# Designing a minibinder against an AlkB-like dioxygenase domain

The target is the alpha-ketoglutarate-dependent dioxygenase AlkB-like domain-containing protein from Bilateria, possibly one domain of a longer chain. Its family uses iron and alpha-ketoglutarate to carry out oxidation reactions.

Target sequence: MRELHPHLDRLKYEYNHWDDAIHGFREIERSRWSKSSSNILARIRHLAFPGPEKQQLPQTHILDLAQSGVIKPHVDSVRFCGNIICGVCLLSDAVMRLVNVDHKDQIVDVLLQRCSLYIMKDQSRFNYTHEVLGDKESFFGNEAVERGRRVSIICRNHPSEKN

The binder is a 78-residue minibinder.

Starting design: DDDDDDLDLDNLGGDFEKDLQIEVDGKPYRQPPIELSEDVDEEEFKEAFEELSDEIKEAVRKLFGDDLFLLQVVRLRN

Here is the predicted structure of the unmutated complex.
Amino acid sequence: MRELHPHLDRLKYEYNHWDDAIHGFREIERSRWSKSSSNILARIRHLAFPGPEKQQLPQTHILDLAQSGVIKPHVDSVRFCGNIICGVCLLSDAVMRLVNVDHKDQIVDVLLQRCSLYIMKDQSRFNYTHEVLGDKESFFGNEAVERGRRVSIICRNHPSEKN
Amino acid sequence: DDDDDDLDLDNLGGDFEKDLQIEVDGKPYRQPPIELSEDVDEEEFKEAFEELSDEIKEAVRKLFGDDLFLLQVVRLRN
């Protein structure tokens, strides 16, 4: 069964809210999944979040990015999200660019192949902006990366008391 | 619509592989993926990072210092 398809397909892509980091997207949040999907998410969460389960946010964020869509450089809110962010990349390869907020010449491009999980922790989560490059800017080495529609499933933990 | 079968999380059932491919200063760093156990824990994950090439580890250290686990990529497909 296609668990996400009915929920995403009723949404239109957002192109008109240009004060945000994300263009050409639609999104939902889910905490309830089929048993099989819950098992996969449990494996992912076990890998990304070493602490107790109660430190994890129960909601997942599903971000559907159209082929023409982009995620502009940003740092996720420290008020609502803790020190670890992870995401599963579905449908498409993509290039994720991290730029050090204090040293703009420190740039790393990460190849996110379809069906991969990224994990950003502490310094990479807090001290680097991250973005997902558009289809015309997606290169890794000297080769173009074919960026199509990309769906990511994002898991986060609670901020610490010292946020 | 032809991509909709790939939206199902339950199609991601294989072994996990550590697969960190990065580009710094126009230079790509690649290596074959490193297989992880189904029940991988933090210690196995740390050990798998040490199996990455010295070149990738040095590039990561330049960006993130001595905490080499700050950015990781894992493949989930069969």

Every structure here is a model, and every verdict comes from predicted interface quality; no affinity has been measured.

The starting design sits across two neighboring target strands. Binder strand 2 pairs with the first: Q21 and E23 make backbone hydrogen bonds with target L111 and D109. Binder strand 4 pairs with the second, where Q72, V74 and L76 meet target I119, L117 and C115. Between and around these strands, binder I22, V24, L63 and V73 cover target V108 and L112, while F16, F45 and V74 lie over target L47. P28 and R30 rest against target F140.

The binder's N-terminal tail is rich in aspartate and runs past a basic patch. D4, D5 and D6 form salt bridges with target R149, R2 and R114. Leucines alternate with these acids, and L9 settles among target W33, S37, L41 and I153. Each step below changes the current template, and a mutation is carried forward only when the result is a better predicted binder.

## 1. Step 1: E23→K

The mutation E23→K replaces an acid with a base in binder strand 2, and it is predicted to be very harmful. The template is unchanged. In the template, E23 pairs with target D109 through the backbone, lies against F140, and uses its side chain to hydrogen-bond the backbone of G141. It also sits near the like-charged D109, so a lysine might look attractive here. With K23, however, the model finds no reliable placement for the binder, leaving no new contacts to read. A likely reason is that the reversed charge does not suit the surroundings that E23 occupies, despite the nearby aspartate.

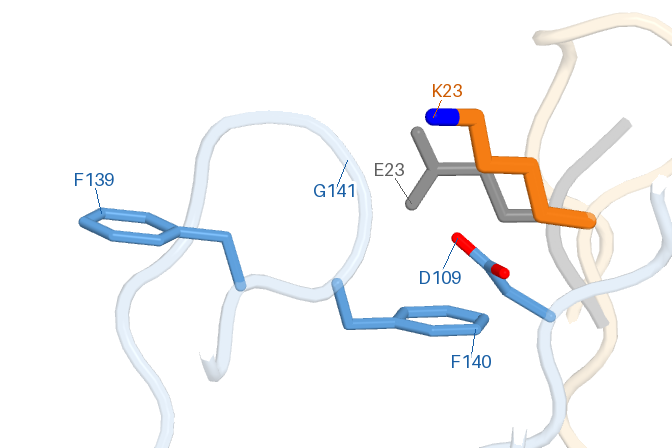
Close-up of E23→K, with the old side chain gray, the new one orange, and target residues D109, F139, F140 and G141 blue. The close-ups each come from a single predicted structure, whose polar contacts are dashed; the description keeps to bonds found in a majority of the models.

## 2. Step 2: Q21→L

Q21→L, also in binder strand 2, is computed to be strongly unfavorable, so the template stays as it is. Q21 pairs with target L111 through the backbone, touches L111 and F140, and hydrogen-bonds Q113. Leucine is similar in size but has no polar group to offer Q113. The model again cannot place the binder dependably, and loss of that polar partner is a plausible contributor.

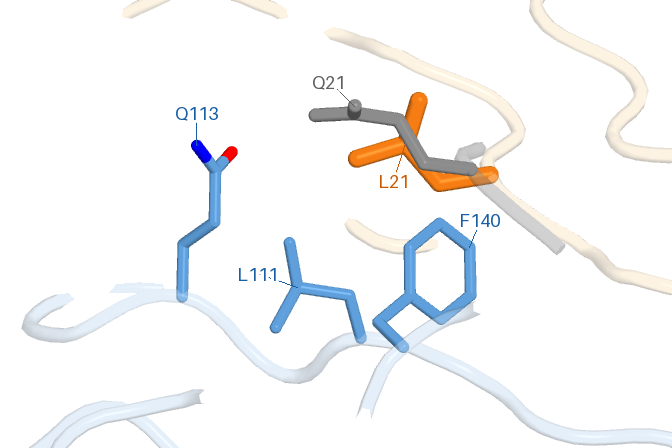
Close-up of Q21→L, with target residues L111, Q113 and F140.

## 3. Step 3: E38→D

E38→D shortens an acidic side chain in a binder loop, and the result is a better predicted binder. D38 enters the template. The original E38 makes only slight contact with target R43, whereas D38 forms a salt bridge with it. Elsewhere, D4 loses its salt bridge with target R149 and F45 no longer touches I119. The gain probably reflects the new pairing of opposite charges, which appears to outweigh those losses.

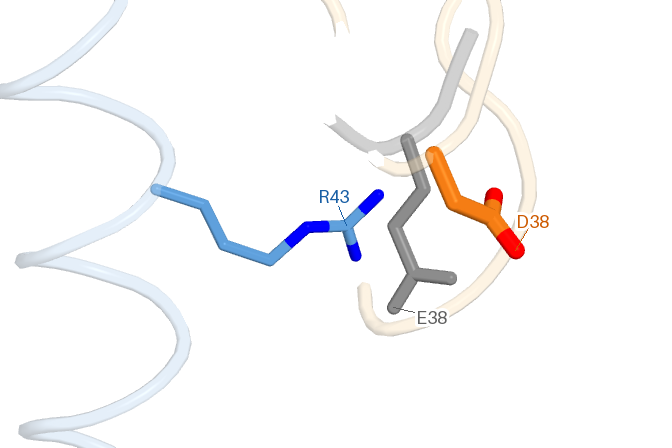
Close-up of E38→D, with target residue R43.

## 4. Step 4: Q21→V

The mutation Q21→V puts a smaller, branched hydrophobic residue at position 21, and it is a far poorer predicted binder than the template, which keeps Q21. The glutamine still has its backbone pairing with target L111, its contacts with L111 and F140, and its hydrogen bond to Q113. With V21, no dependable arrangement emerges. Like leucine, valine cannot make a side-chain hydrogen bond, so the shared loss of polarity is a reasonable explanation for both results.

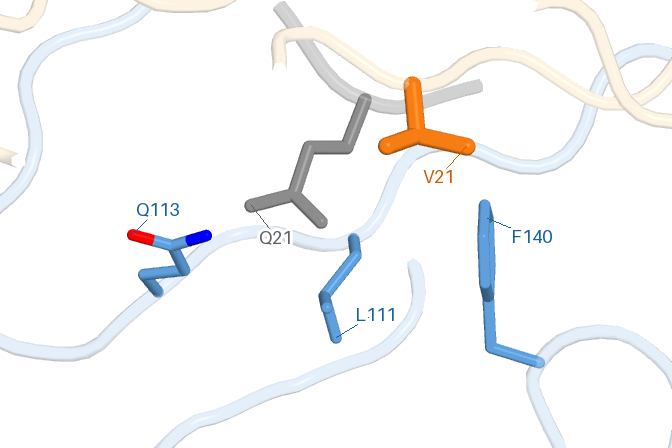
Close-up of Q21→V, with target residues L111, Q113 and F140.

## 5. Step 5: D10→E

D10→E lengthens an acid in the N-terminal tail and is predicted to be harmless, with no real change in rank. The template keeps D10. That aspartate hydrogen-bonds target S36; E10 keeps the bond and also reaches M1 and I40. The extra contact brings no predicted benefit, perhaps because the acid's main polar interaction is already satisfied.

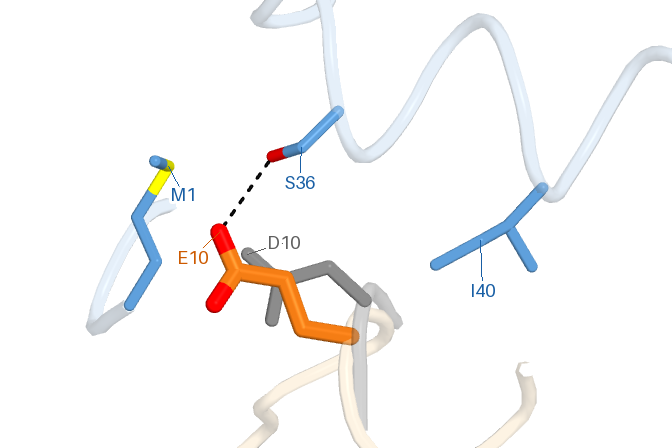
Close-up of D10→E, with target residues M1, S36 and I40.

## 6. Step 6: E23→K

E23→K returns, now on a template that carries D38, and it is once more computed to be severely unfavorable. The template retains E23. The glutamate's backbone pairing with target D109, its contact with F140 and its side-chain hydrogen bond to the backbone of G141 are all present beforehand. Lysine again leaves the model without a settled binding arrangement. The repeat suggests that the D38 salt bridge does not compensate for reversing the charge at position 23.

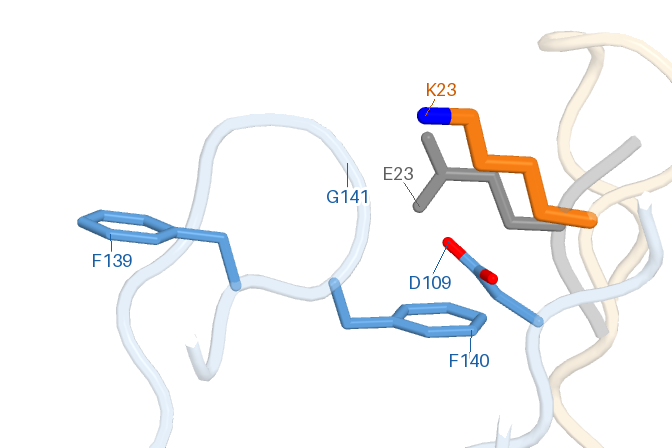
Close-up of E23→K on the template with D38, showing target residues D109, F139, F140 and G141.

## 7. Step 7: P32→T

P32→T changes a binder loop residue and gives a far poorer predicted binder, so P32 stays. This proline has no steady contact with the target, and the threonine version has no trustworthy placement at all. Target contacts therefore do not explain the result. Proline is more rigid than threonine, so the change may disturb the shape of the loop, but the model does not show this directly.

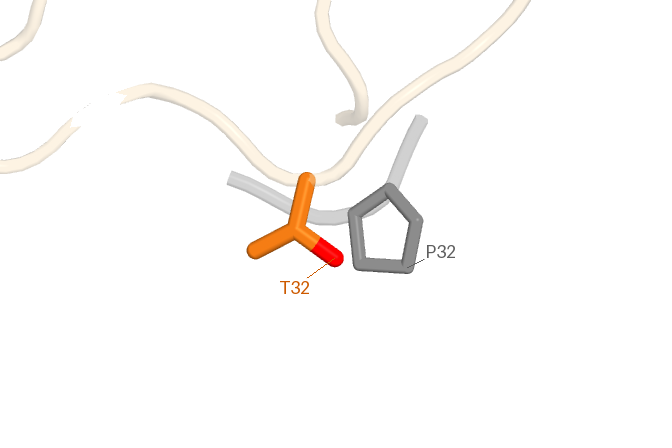
Close-up of P32→T, where no target residue is close enough to be drawn.

## 8. Step 8: P28→W

The mutation P28→W introduces a large aromatic side chain in binder strand 3 and is predicted to be very harmful. The template keeps P28, which lies against target F140 and G141. W28 still touches F140 but exchanges G141 for E143, while the neighboring R30 loses its own contact with F140. The larger ring probably crowds this small area, so added aromatic surface does not become a better predicted fit.

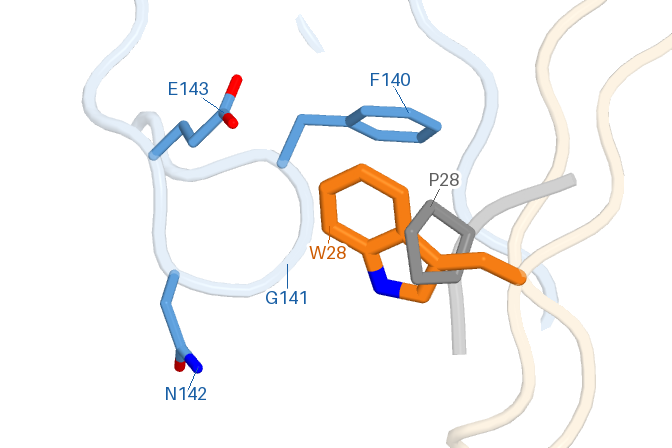
Close-up of P28→W, with target residues F140, G141, N142 and E143.

## 9. Step 9: L70→A

L70→A trims a hydrophobic side chain in the loop before binder strand 4, and it is computed to be favorable. A70 joins D38 in the template. L70 touches target D122 and Q123 and makes backbone hydrogen bonds with K121 and S124. A70 gives up the side-chain contacts but keeps both backbone bonds. Nearby, D67 gains contact with Q123 and a hydrogen bond to its backbone; farther away, D4 gains a hydrogen bond to H5, while Q72 loses its packing against I119. A small residue may suit this polar stretch better than an exposed leucine.

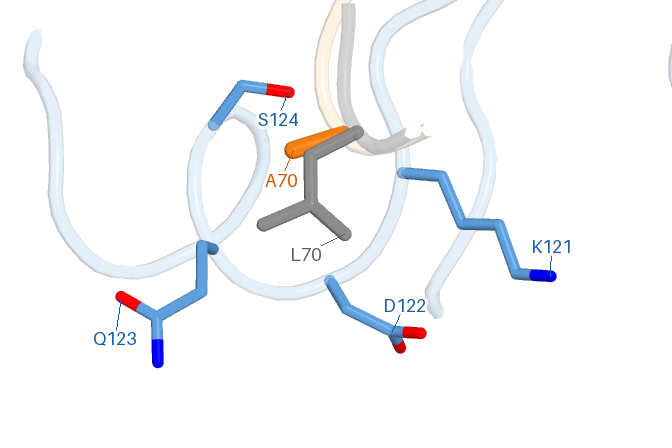
Close-up of L70→A, with target residues K121, D122, Q123 and S124.

## 10. Step 10: D10→E

D10→E is tried again, this time with both D38 and A70 present, and it remains neutral by prediction. The template still has D10. Both acids hydrogen-bond target S36, and E10 also rests against it. L9 gains contact with I40, while D6 loses L91. Since the charge and the S36 bond survive, it is reasonable that the extra length makes little difference.

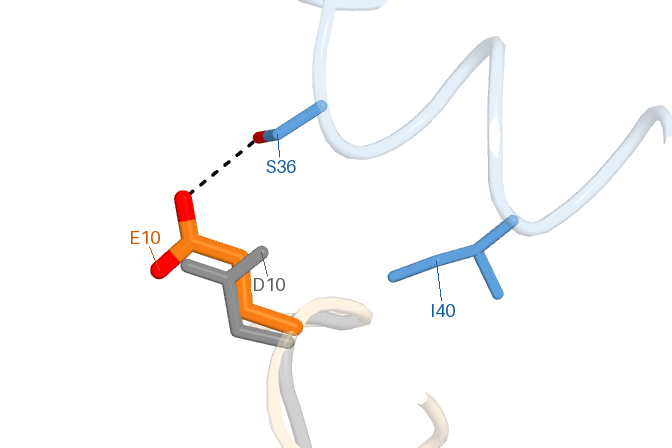
Close-up of D10→E on the template with D38 and A70, showing target residues S36 and I40.

## 11. Step 11: L76→I

L76→I exchanges one hydrophobic residue for another of equal size in binder strand 4, and it is predicted to be harmless rather than helpful. L76 remains in the template. It touches target I44, S116 and L117 and pairs with C115 through the backbone. I76 keeps the pairing and the I44 contact but loses the other two. In the tail, D4 loses H5 and D6 loses L91. Retained hydrophobic character may explain why the verdict barely moves despite the thinner contacts.

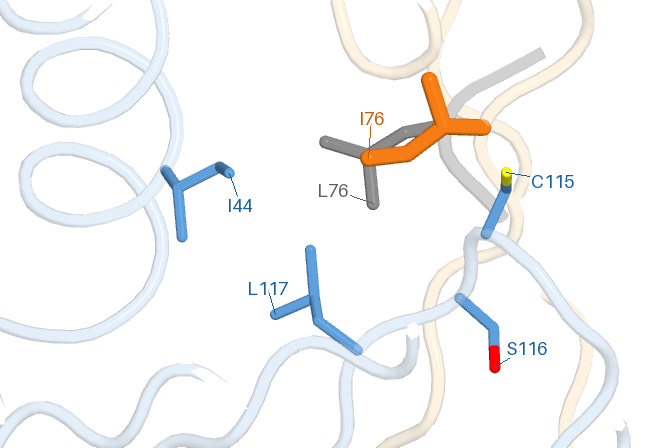
Close-up of L76→I, with target residues I44, C115, S116 and L117.

## 12. Step 12: D8→M

With D8→M, an acid in the tail becomes a hydrophobic residue, and the predicted outcome is about even. The template keeps D8, which forms a salt bridge with target R2. M8 gives up that charge pairing and instead lies against M1 and R2, while L7 loses contact with L90. New hydrophobic contact may roughly offset the lost salt bridge.

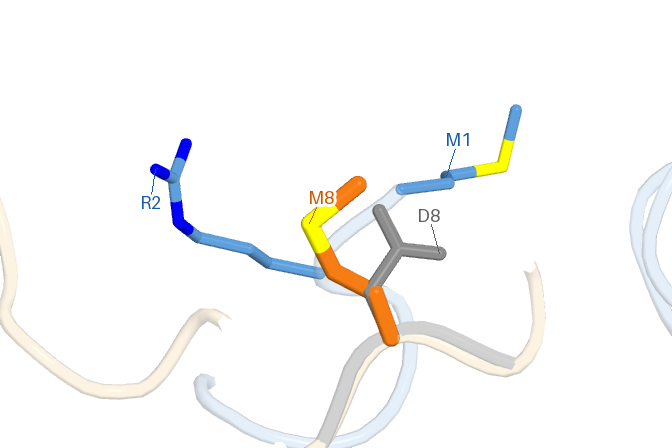
Close-up of D8→M, with target residues M1 and R2.

## 13. Step 13: Q72→V

Q72→V places a hydrophobic residue in binder strand 4 and is a poorer predicted binder, so Q72 stays. Both residues pair with target I119 through the backbone, and V72 even adds side-chain contact with it. D67 gains a salt bridge with K121 and L71 gains contact with L98, while D6 loses L91. These changes look favorable on balance, so the contacts do not explain the decline.

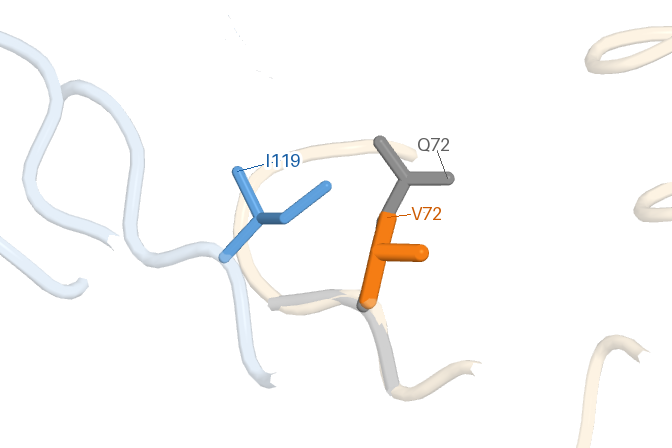
Close-up of Q72→V, with target residue I119.

## 14. Step 14: D6→A

D6→A removes an acidic side chain from the tail and is computed to be neither favorable nor unfavorable. D6 stays in the template, where it touches target L91 but no longer has the R114 salt bridge seen in the starting design. A6 makes only faint contact with L90 and L91, and V40 loses L47. With no charge partner to lose, the side chain is probably dispensable here.

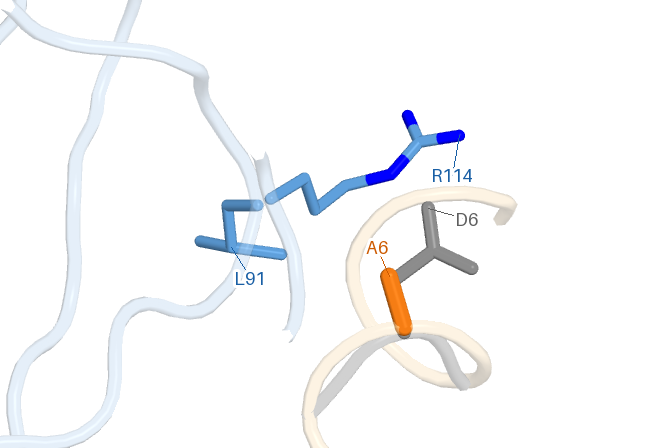
Close-up of D6→A, with target residues L91 and R114.

## 15. Step 15: A70→I

A70→I puts a bulky hydrophobic residue back into the loop before strand 4, and it is a far poorer predicted binder. The template keeps A70. Its backbone hydrogen bonds with target K121 and S124 disappear, I70 lies against V110 instead, and the whole binder shifts. L9 gains I40, F16 trades R43 for C115, and K18 forms a salt bridge with D93, but L12 loses L90 and G14 loses its backbone bond to R43. The branched side chain is probably too bulky for the original arrangement.

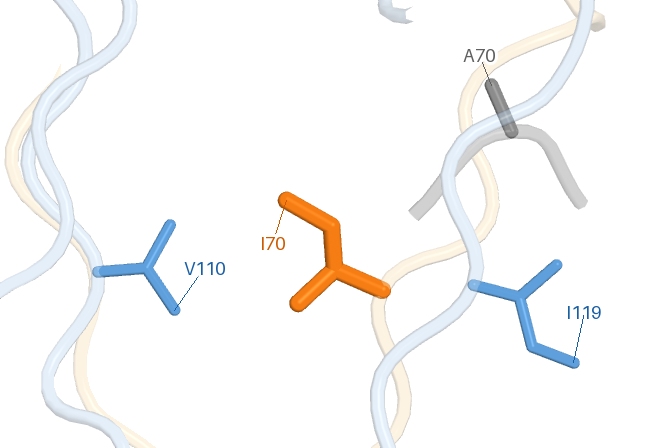
Close-up of A70→I, with the old binder laid onto the new pose and target residues V110 and I119 shown.

## The resulting design

The overall best is the template carrying E38→D and L70→A. It is predicted to be a far better binder than the starting design, and its modelled interface is confident.

Final design: DDDDDDLDLDNLGGDFEKDLQIEVDGKPYRQPPIELSDDVDEEEFKEAFEELSDEIKEAVRKLFGDDLFALQVVRLRN

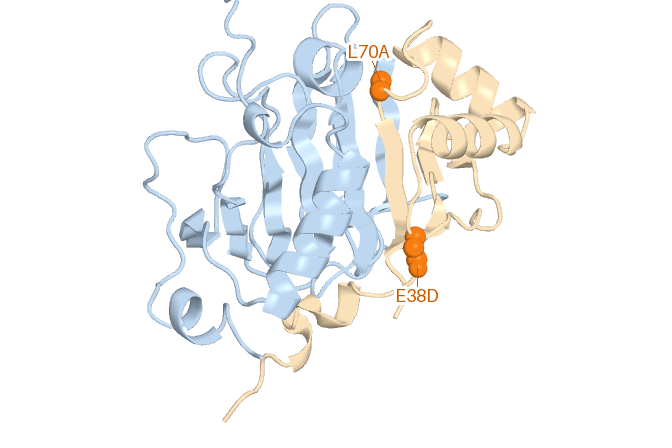
The whole final complex, with the target pale blue, the binder pale orange, and the side chains that differ from the start shown as orange spheres.

## What this target wants from a binder

The predictions favor a binder that pairs with both target strands, around D109 to L111 and C115 to I119. On the first, position 21 wants glutamine, which can reach Q113; leucine and valine both fail there. Position 23 wants glutamate, and lysine should be avoided even though D109 is close. Position 28 favors compact proline over tryptophan beside F140.

On the second strand, position 72 favors glutamine over valine, for reasons the contacts leave open. Position 76 accepts leucine or isoleucine facing I44. Just before this strand, position 70 wants a small side chain: alanine beats leucine and isoleucine in the predictions, and it keeps the backbone bonds to K121 and S124.

Near R43, aspartate at position 38 is preferred to the longer glutamate. The acidic tail is more forgiving: position 10 tolerates either acid beside S36, position 8 tolerates methionine, and position 6 tolerates alanine. These were tested one at a time, so the predictions do not show that the tail's charge can be removed all at once. Finally, P32 is best kept despite touching nothing on the target, a reminder that a residue can matter to a predicted complex without being part of the interface.